User: How does this minibinder sit on its target, a secreted protein from Methylorubrum?

Target: MRRTVIAAFACLSSALAHAEGFVRHDLTEIASEARAALDDSFAMTSHVRRLTLTCPGCKGAPTIDLSIGGHMDDAVARLQSGRTSLASFRSACRSRNPACNITELSVGPAVGWVLTHPAGPLTTSATAFVLRGSDLLTIRSLAEDGATAERNAHTLVQALAPRLVGR

Starting design: SSARQARLLASLLFERAIEKFAEMKENSEDEDDAKEQLLIEYFLYQIAMEEKFAEDPSASDFFFDAQDEVQEMFFELMSGFRRR

In silico complex, binder last:
């Protein structure tokens, strides 16, 4: 009874939702939505904390790996307060590879970004990170070309982050 | 095999990250700077693993498991900063 009342109060209070992280942690609940957001021809393997999507016959031969995990307590607070900036991350990734880039995502109340880099001569990686409370969503999107890798990462963030993050 | 090599690489990268963290903590003025550098190091590690995935996509399950181990260890180190 108290837990039901607290849950109803948490739905009305963004401060409580922010403190508790994501509202969902089971990727099997959203797996069909993820495939539908890309293309129904994707082969899919789903587990509670991991979802893999591949389409070797699609443009760019994409391979995508999603995961929920991690204990990011201090990291999220530092990013949300501005104590740690994405500019620091961008500088570090460009020091490793000048073609590495970081673009901020609009995923409020979560924080997020996409890291894009040439993972190999014929492969681009676009990896989205979405953080709230102690929760981390990682979407690793690989394809032969950067446009496909980035488009798939952004499409999945737009389709899935609202369902996982909540308000 | 490529799966065993990926696990070995993940272990070596993790050991290097621990050593770098110890150096940053020793040389840092405060705990906040060390935590920021550890977070940066963790996300740079993601690049190395993604390059390995690109070389051998058939070992993706092993690369995922290795990466998950490293993630847990980095963020246990972060939790250690929150202790007294």
């Amino acid at each position: 009874m108290r837990r039901t009342v607290i849950a109803a109060f948490a739905c009305l209070s963004s401060a409580l939702a922010h403190a508790e992280g994501f509202v969902r942690h089971d990727l099997t609940e959203i797996a069909s939505e993820a495939r539908a957001a890309l293309d129904d021809s994707f082969a899919m393997t789903s587990h509670v904390r991991r979802l893999t999507l591949t389409c070797p016959g699609c443009k760019g031969a994409p391979t995508i790996d999603l995961s929920i995990g991690g204990h990011m307590d201090d990291a999220v607070a530092r990013l949300q307060s501005g104590r740690t900036s994405l500019a620091s991350f961008r500088s570090a990734c460009r020091s490793r590879n000048p073609a590495c880039n970081i673009t901020e995502l609009s995923v409020g109340p979560a924080v997020g970004w996409v890291l894009t880099h040439p993972a190999g001569p014929l492969t681009t990686s676009a990896t989205a990170f979405v953080l709230r409370g102690s929760d981390l969503l990682t979407i690793r999107s690989l394809a032969e070309d950067g446009a496909t890798a980035e488009r798939n990462a952004h499409t999945l963030v737009q389709a899935l982050a609202p369902r996982l993050v909540g308000r | 095999s490529s799966a065993r090599q990926a696990r070995l690489l993940a272990s070596l990268l993790f050991e290097r990250a621990i050593e770098k963290f110890a150096e940053m903590k020793e040389n840092s003025e405060d705990e906040d700077d060390a935590k920021e550098q550890l977070l940066i190091e963790y996300f740079l590690y993601q690049i190395a693993m993604e390059e390995k995935f690109a070389e051998d996509p058939s070992a993706s399950d092993f690369f995922f498991d290795a990466q998950d181990e490293v993630q847990e260890m980095f963020f246990e180190l972060m939790s250690g900063f929150r202790r007294r």

Model: All structures and outcomes here are computed predictions, with nothing measured. The binder's second helix lays Leu39, Ile40, Phe43, Leu44 and Ile47 across a largely hydrophobic target patch around Phe89, Trp113 and Leu115. Acidic binder residues flank them and pair with target arginines, while the third helix adds contacts alongside.

User: Binder Glu50 hydrogen-bonds to target His117, Ser125 and Thr127, Glu51 pairs with target Arg96, and Phe75 touches target His71 and Met72. Do Glu50Arg, Glu51Asp and Phe75Trp reduce affinity?

Model: No, predicted affinity stays about level, and the start remains the working design. Binder Arg50 trades its hydrogen bonds for others, including one to target Ser67, Asp51 bonds to target His117, and Trp75 keeps target His71. Binder Glu41 takes over the salt bridge, so gains may offset losses.

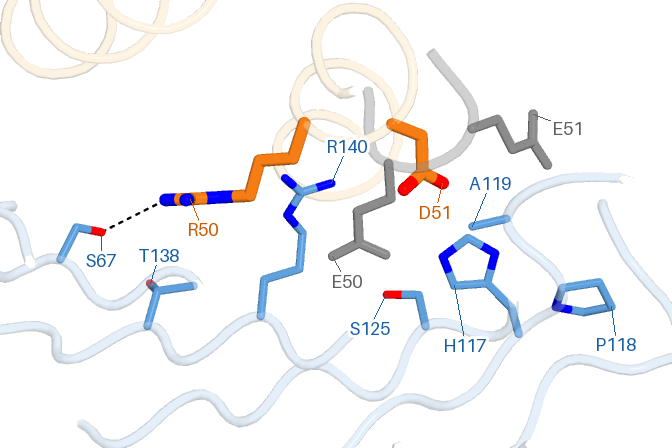
Glu50Arg and Glu51Asp near target Ser67, His117 and Arg140, with old side chains gray, new ones orange and target residues blue. Each close-up shows one of several predicted models, with close polar atoms joined by dashes; only those that persist from model to model count as bonds in the text.

User: Binder Ile40 rests on target Phe89, and Ile47 on target Arg96, Leu115 and His117. Is Ile40Leu with Ile47Asn an improvement or a regression?

Model: A large predicted regression, with no reliable placement of the binder. A polar amide probably suits the greasy site around position 47 poorly, though Ile40Leu may contribute.

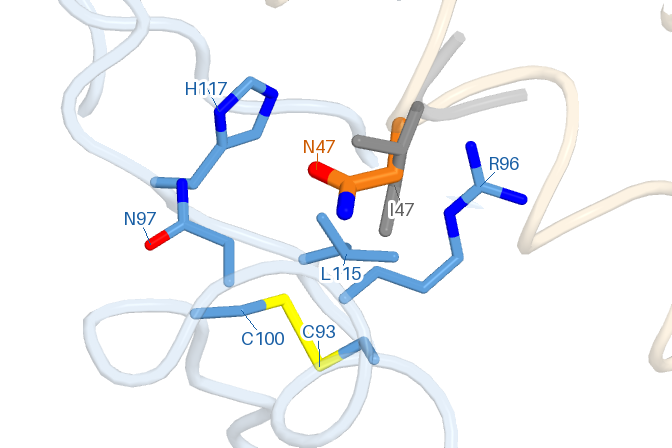
Ile47Asn beside target Cys93, Arg96, Leu115 and His117.

User: What would you expect from Glu50Lys, at that hydrogen-bonding position, plus Gln71Asn, where the binder only grazes target Gly69, Gly70 and Leu136?

Model: Expect weaker binding, likely. Binder Lys50 leaves its three polar partners for target Ser67, Asn71 stays marginal, and Glu51 loses target Arg96. Unlike in the Glu50Arg step, no replacement salt bridge appears, which may explain the difference.

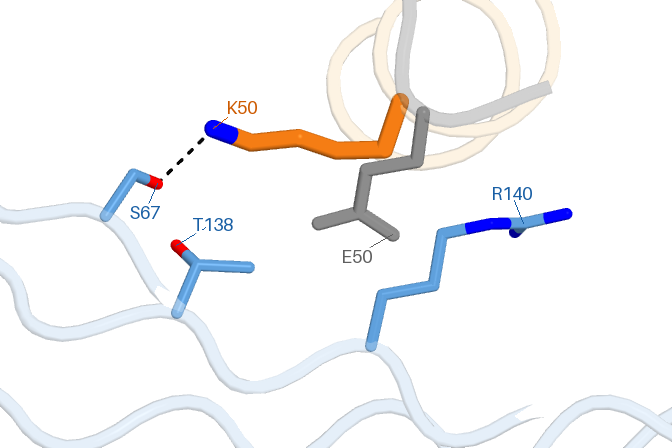
Glu50Lys near target Ser67, Thr138 and Arg140, with the old binder laid onto the new pose.

User: Binder Phe43 nestles against target Phe89, Trp113 and Phe129, Ala54 meets target Ala119 and Thr123, and Arg82 has no steady partner. Do Phe43His, Ala54Arg and Arg82Glu reduce affinity?

Model: Yes, predicted affinity falls sharply, and the pose becomes uncertain. Histidine may be too polar for the aromatic cluster, and arginine too bulky for alanine's place.

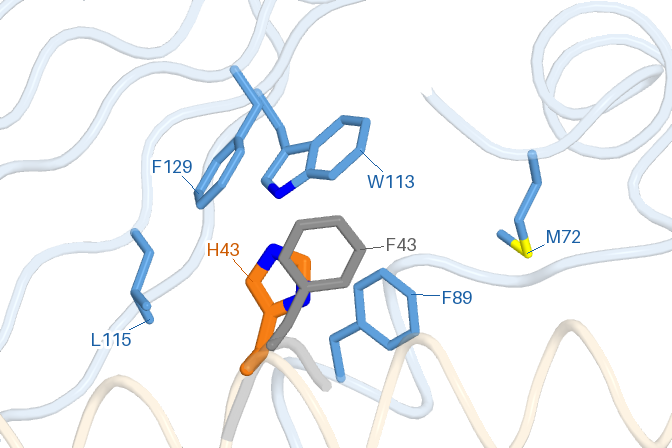
Phe43His among target Phe89, Trp113 and Phe129.

User: Binder Leu39 touches target Ala75 and Phe89, and Leu44 touches target Ala92 and Cys93. Are Leu39Lys and Leu44Ile, with Glu50Tyr at the polar site, an improvement or a regression?

Model: A severe predicted regression, leaving no trustworthy contacts to read. A charge on the hydrophobic patch and a large ring in the polar site are both plausible causes.

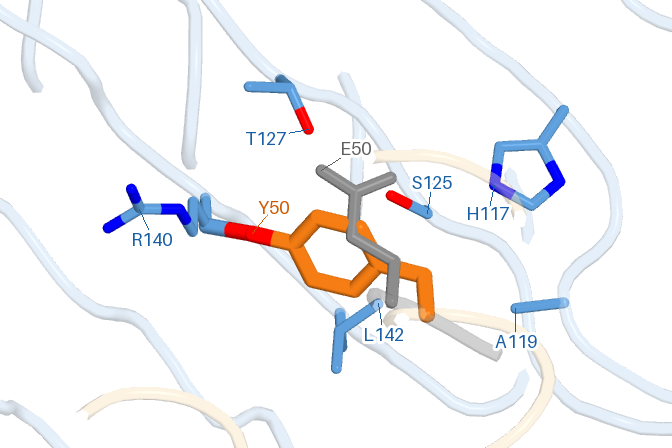
Glu50Tyr beside target His117, Ser125, Thr127 and Arg140.

User: Binder Glu36 pairs with target Arg78, as Glu51 does with target Arg96. What should I expect from Glu36Gln and Glu51Tyr?

Model: Expect weaker binding, probably. The binder has no dependable pose, but both mutations remove a charge facing an arginine, suggesting that those pairings help.

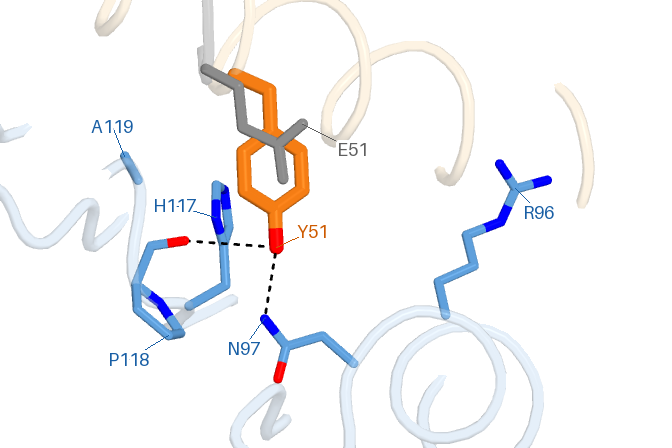
Glu51Tyr near target Arg96, His117 and Ala119.

User: Binder Gln46 lies on target Phe129, and Met78 just brushes target Asp74. Do Gln46Leu and Met78Arg, with Glu51Tyr again replacing that salt-bridging acid, reduce affinity?

Model: Yes, the predicted loss is large, and no clear arrangement emerges. Glu51Tyr is common to both losing steps, but it never appears alone, so the cause stays open.

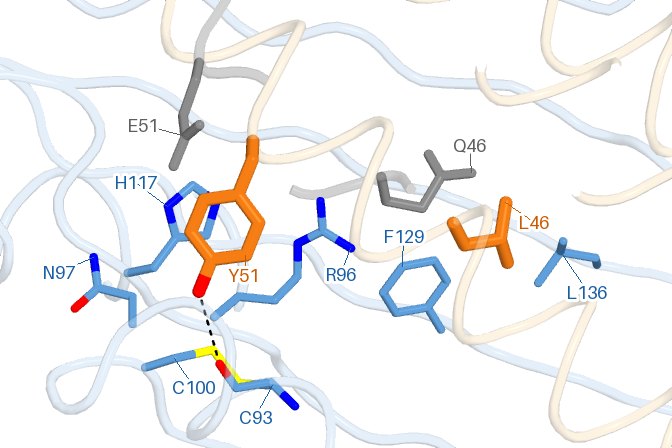
Glu51Tyr and Gln46Leu with target Arg96, His117 and Phe129.

User: Binder Asp32 pairs with target Arg78 and Arg83. Is Asp32Glu, with Phe43Met in the aromatic cluster and Arg82Glu at the unengaged end, an improvement or a regression?

Model: Neither; it is predicted to perform on par and is not kept. Binder Met43 retains the aromatic partners and adds target Ile102 and Leu115, suggesting that a ring is unnecessary. Possibly offsetting this, binder Glu32 loses its salt bridges and Glu82 approaches the like-charged target Asp73.

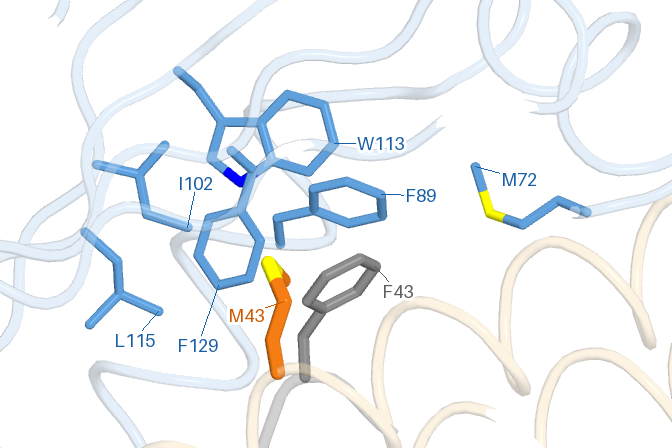
Phe43Met among target Phe89, Ile102, Trp113, Leu115 and Phe129.

User: Binder Ile40 and Phe43 share target Phe89, while Phe64 leans on target Arg50 and Ser67. What would Ile40Tyr, Phe43Tyr and Phe64Asp do?

Model: Expect much weaker binding, with no settled pose. Two tyrosines may crowd the patch and bury hydroxyl groups, while aspartate gives up a broad packing surface.

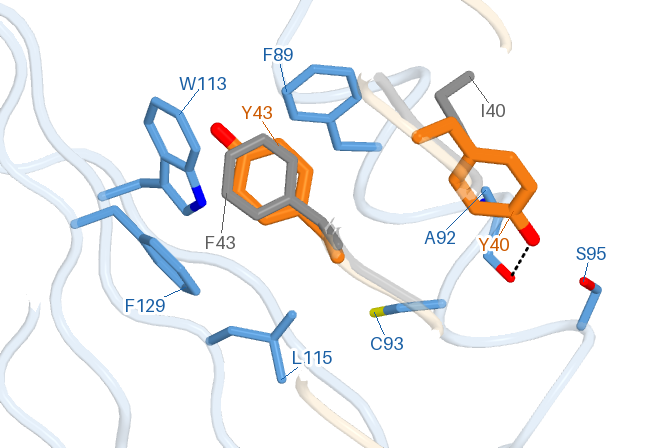
Phe43Tyr and Ile40Tyr near target Phe89, Ala92 and Trp113.

User: Binder Glu36 pairs with target Arg78, Ile40 touches target Phe89, and Ala54 meets target Ala119. Do Glu36Arg, Ile40Val and Ala54Gly reduce affinity?

Model: Yes, greatly in the prediction, which cannot place the binder reliably. The new arginine probably repels target Arg78, valine offers less surface, and glycine may loosen the helix.

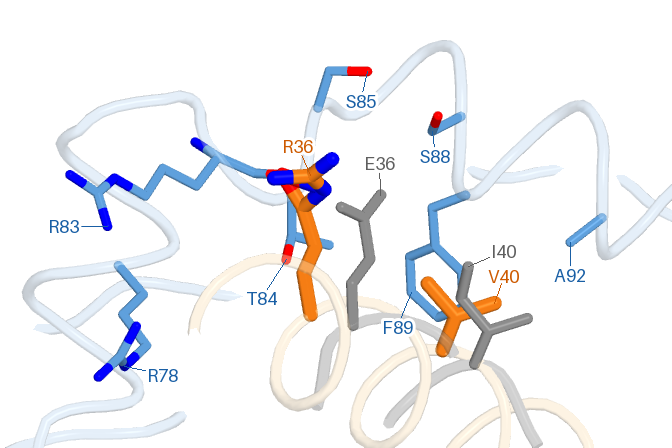
Glu36Arg and Ile40Val near target Arg78, Ser88 and Phe89.

User: Binder Ile47 contacts target Arg96, Leu115 and His117, while Ser60 hardly reaches target Arg50. Is Ile47Met with Ser60Arg an improvement or a regression?

Model: A predicted improvement, and both mutations enter the working design. Binder Met47 keeps those partners and adds target Cys93 and Cys100, while Arg60 meets target Thr63. The longer, flexible methionine may fill its site better, though either mutation could be responsible.

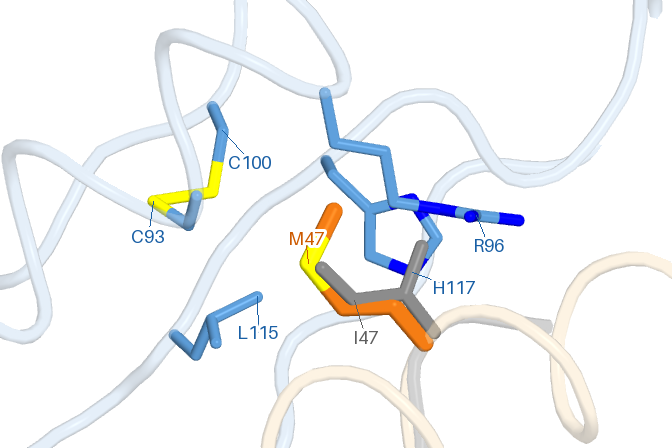
Ile47Met among target Cys93, Arg96, Cys100, Leu115 and His117.

User: Binder Tyr42 skims target Leu136, Phe43 occupies the aromatic cluster, and Met78 brushes target Asp74. What would you expect from Tyr42Trp, Phe43Leu and Met78Leu?

Model: Expect stronger binding, probably; all three carry forward. Binder Trp42 spreads over target Met72, Trp113 and Phe129, Leu43 holds target Phe89 and Trp113, and Leu78 settles against target Asp74. The large indole and smaller leucine may together cover the patch better.

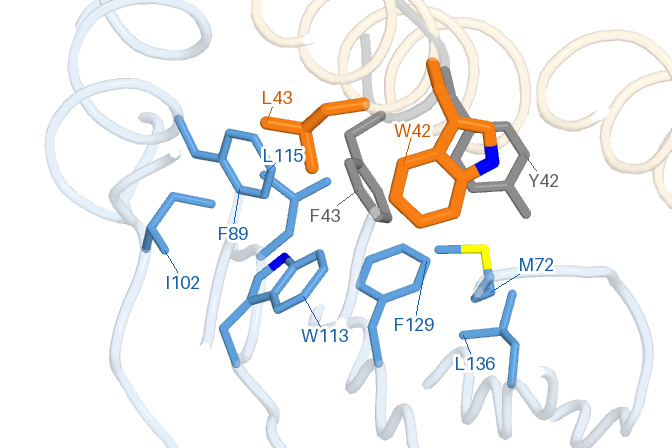
Phe43Leu and Tyr42Trp with target Met72, Phe89, Trp113 and Phe129.

User: Binder Ala3 and Ala48 lack steady contacts, and Glu50 now has a salt bridge to target Arg140 alongside its hydrogen bonds. Do Ala3Pro, Ala48Arg and Glu50Asn reduce affinity?

Model: No, they raise predicted affinity and join the working design. Binder Asn50 hydrogen-bonds to target His117, Ser125, Thr127 and Arg140, plausibly because a compact amide both donates and accepts. Contacts suggest no benefit from the others: binder Pro3 stays unengaged, and Arg48 sits near the like-charged target Arg96.

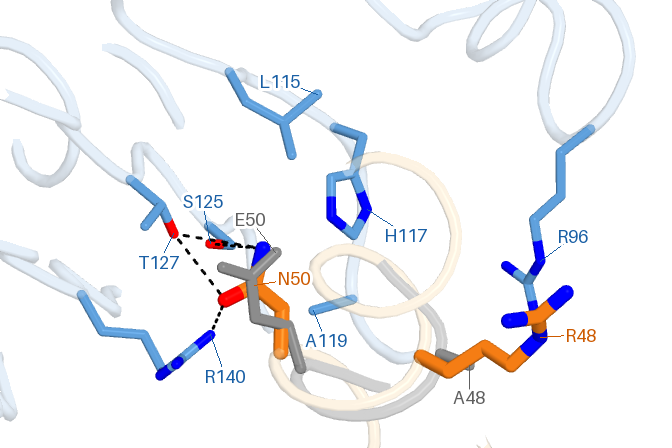
Glu50Asn and Ala48Arg near target Arg96, His117, Ser125, Thr127 and Arg140.

User: Binder Ile40 still rests on target Phe89, and binder Phe81 has no lasting contact. Is Ile40Asp with Phe81Gly an improvement or a regression?

Model: A predicted regression. Binder Asp40 touches target Ala92 instead of Phe89, and Leu43 loses target Trp113. New salt bridges elsewhere apparently fail to repay the lost packing, and glycine may also weaken the third helix.

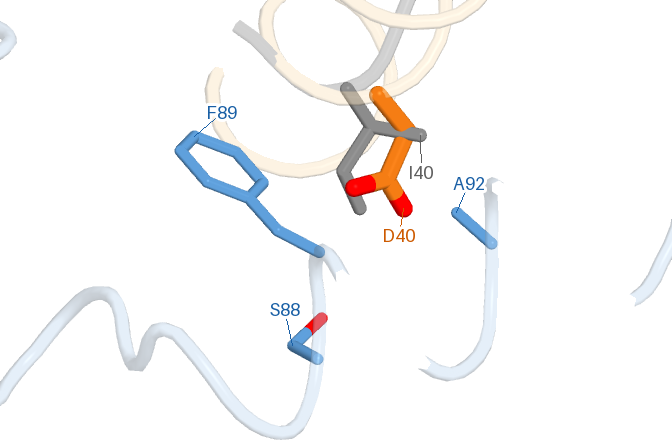
Ile40Asp beside target Ser88, Phe89 and Ala92.

User: Binder Leu39 touches target Ala75 and Phe89, Phe53 target Asp65 and Arg140, and Phe64 target Arg50, Asp65 and Ser67. What should I expect from Leu39Ala, Phe53Ile and Phe64Leu?

Model: Expect weaker binding, likely. Binder Ala39 swaps target Ala75 for Met72, Ile53 shifts to target Leu142, and Leu64 loses target Ser67. All three side chains shrink, so they probably bury less surface.

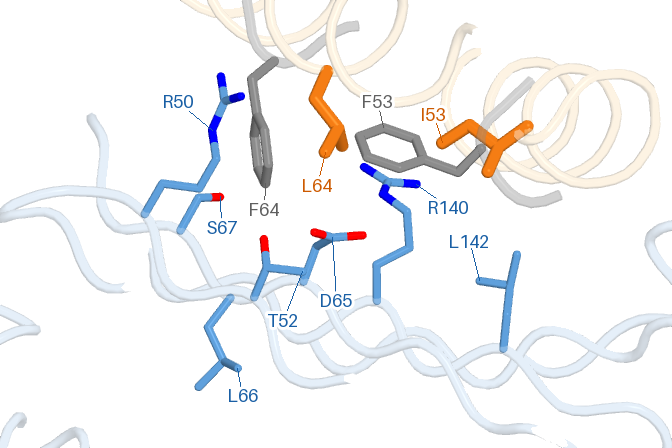
Phe64Leu and Phe53Ile near target Arg50, Asp65, Ser67, Arg140 and Leu142.

User: Which design comes out best overall?

Model: The one carrying Ala3Pro, Tyr42Trp, Phe43Leu, Ile47Met, Ala48Arg, Glu50Asn, Ser60Arg and Met78Leu. It is predicted to bind far better than the start, with a confidently modelled interface.

Final design: SSPRQARLLASLLFERAIEKFAEMKENSEDEDDAKEQLLIEWLLYQMRMNEKFAEDPSARDFFFDAQDEVQEMFFELLSGFRRR

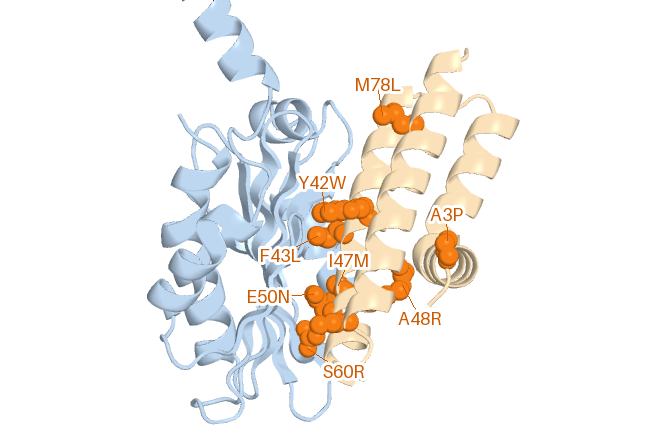
The final complex, with the target pale blue, the binder pale orange and side chains that differ from the start as orange spheres.

User: What does this target want from a binder?

Model: Every step combines mutations, so preferences at single positions are inferences. The predictions favor a hydrophobic face on the binder's second helix: leucines at 39 and 44, isoleucine at 40, tryptophan at 42, a nonpolar residue such as leucine at 43, and methionine at 47. Position 50 suits a compact hydrogen-bonding residue such as asparagine, reaching target His117, Ser125, Thr127 and Arg140.

Around that core, they favor acids at binder positions 32, 36 and 51 facing target arginines, alanine at 54, and phenylalanines at 53 and 64. They disfavor polar or charged groups at 39, 40, 43 and 47, removing the acids at 36 and 51, and shrinking several packing residues at once.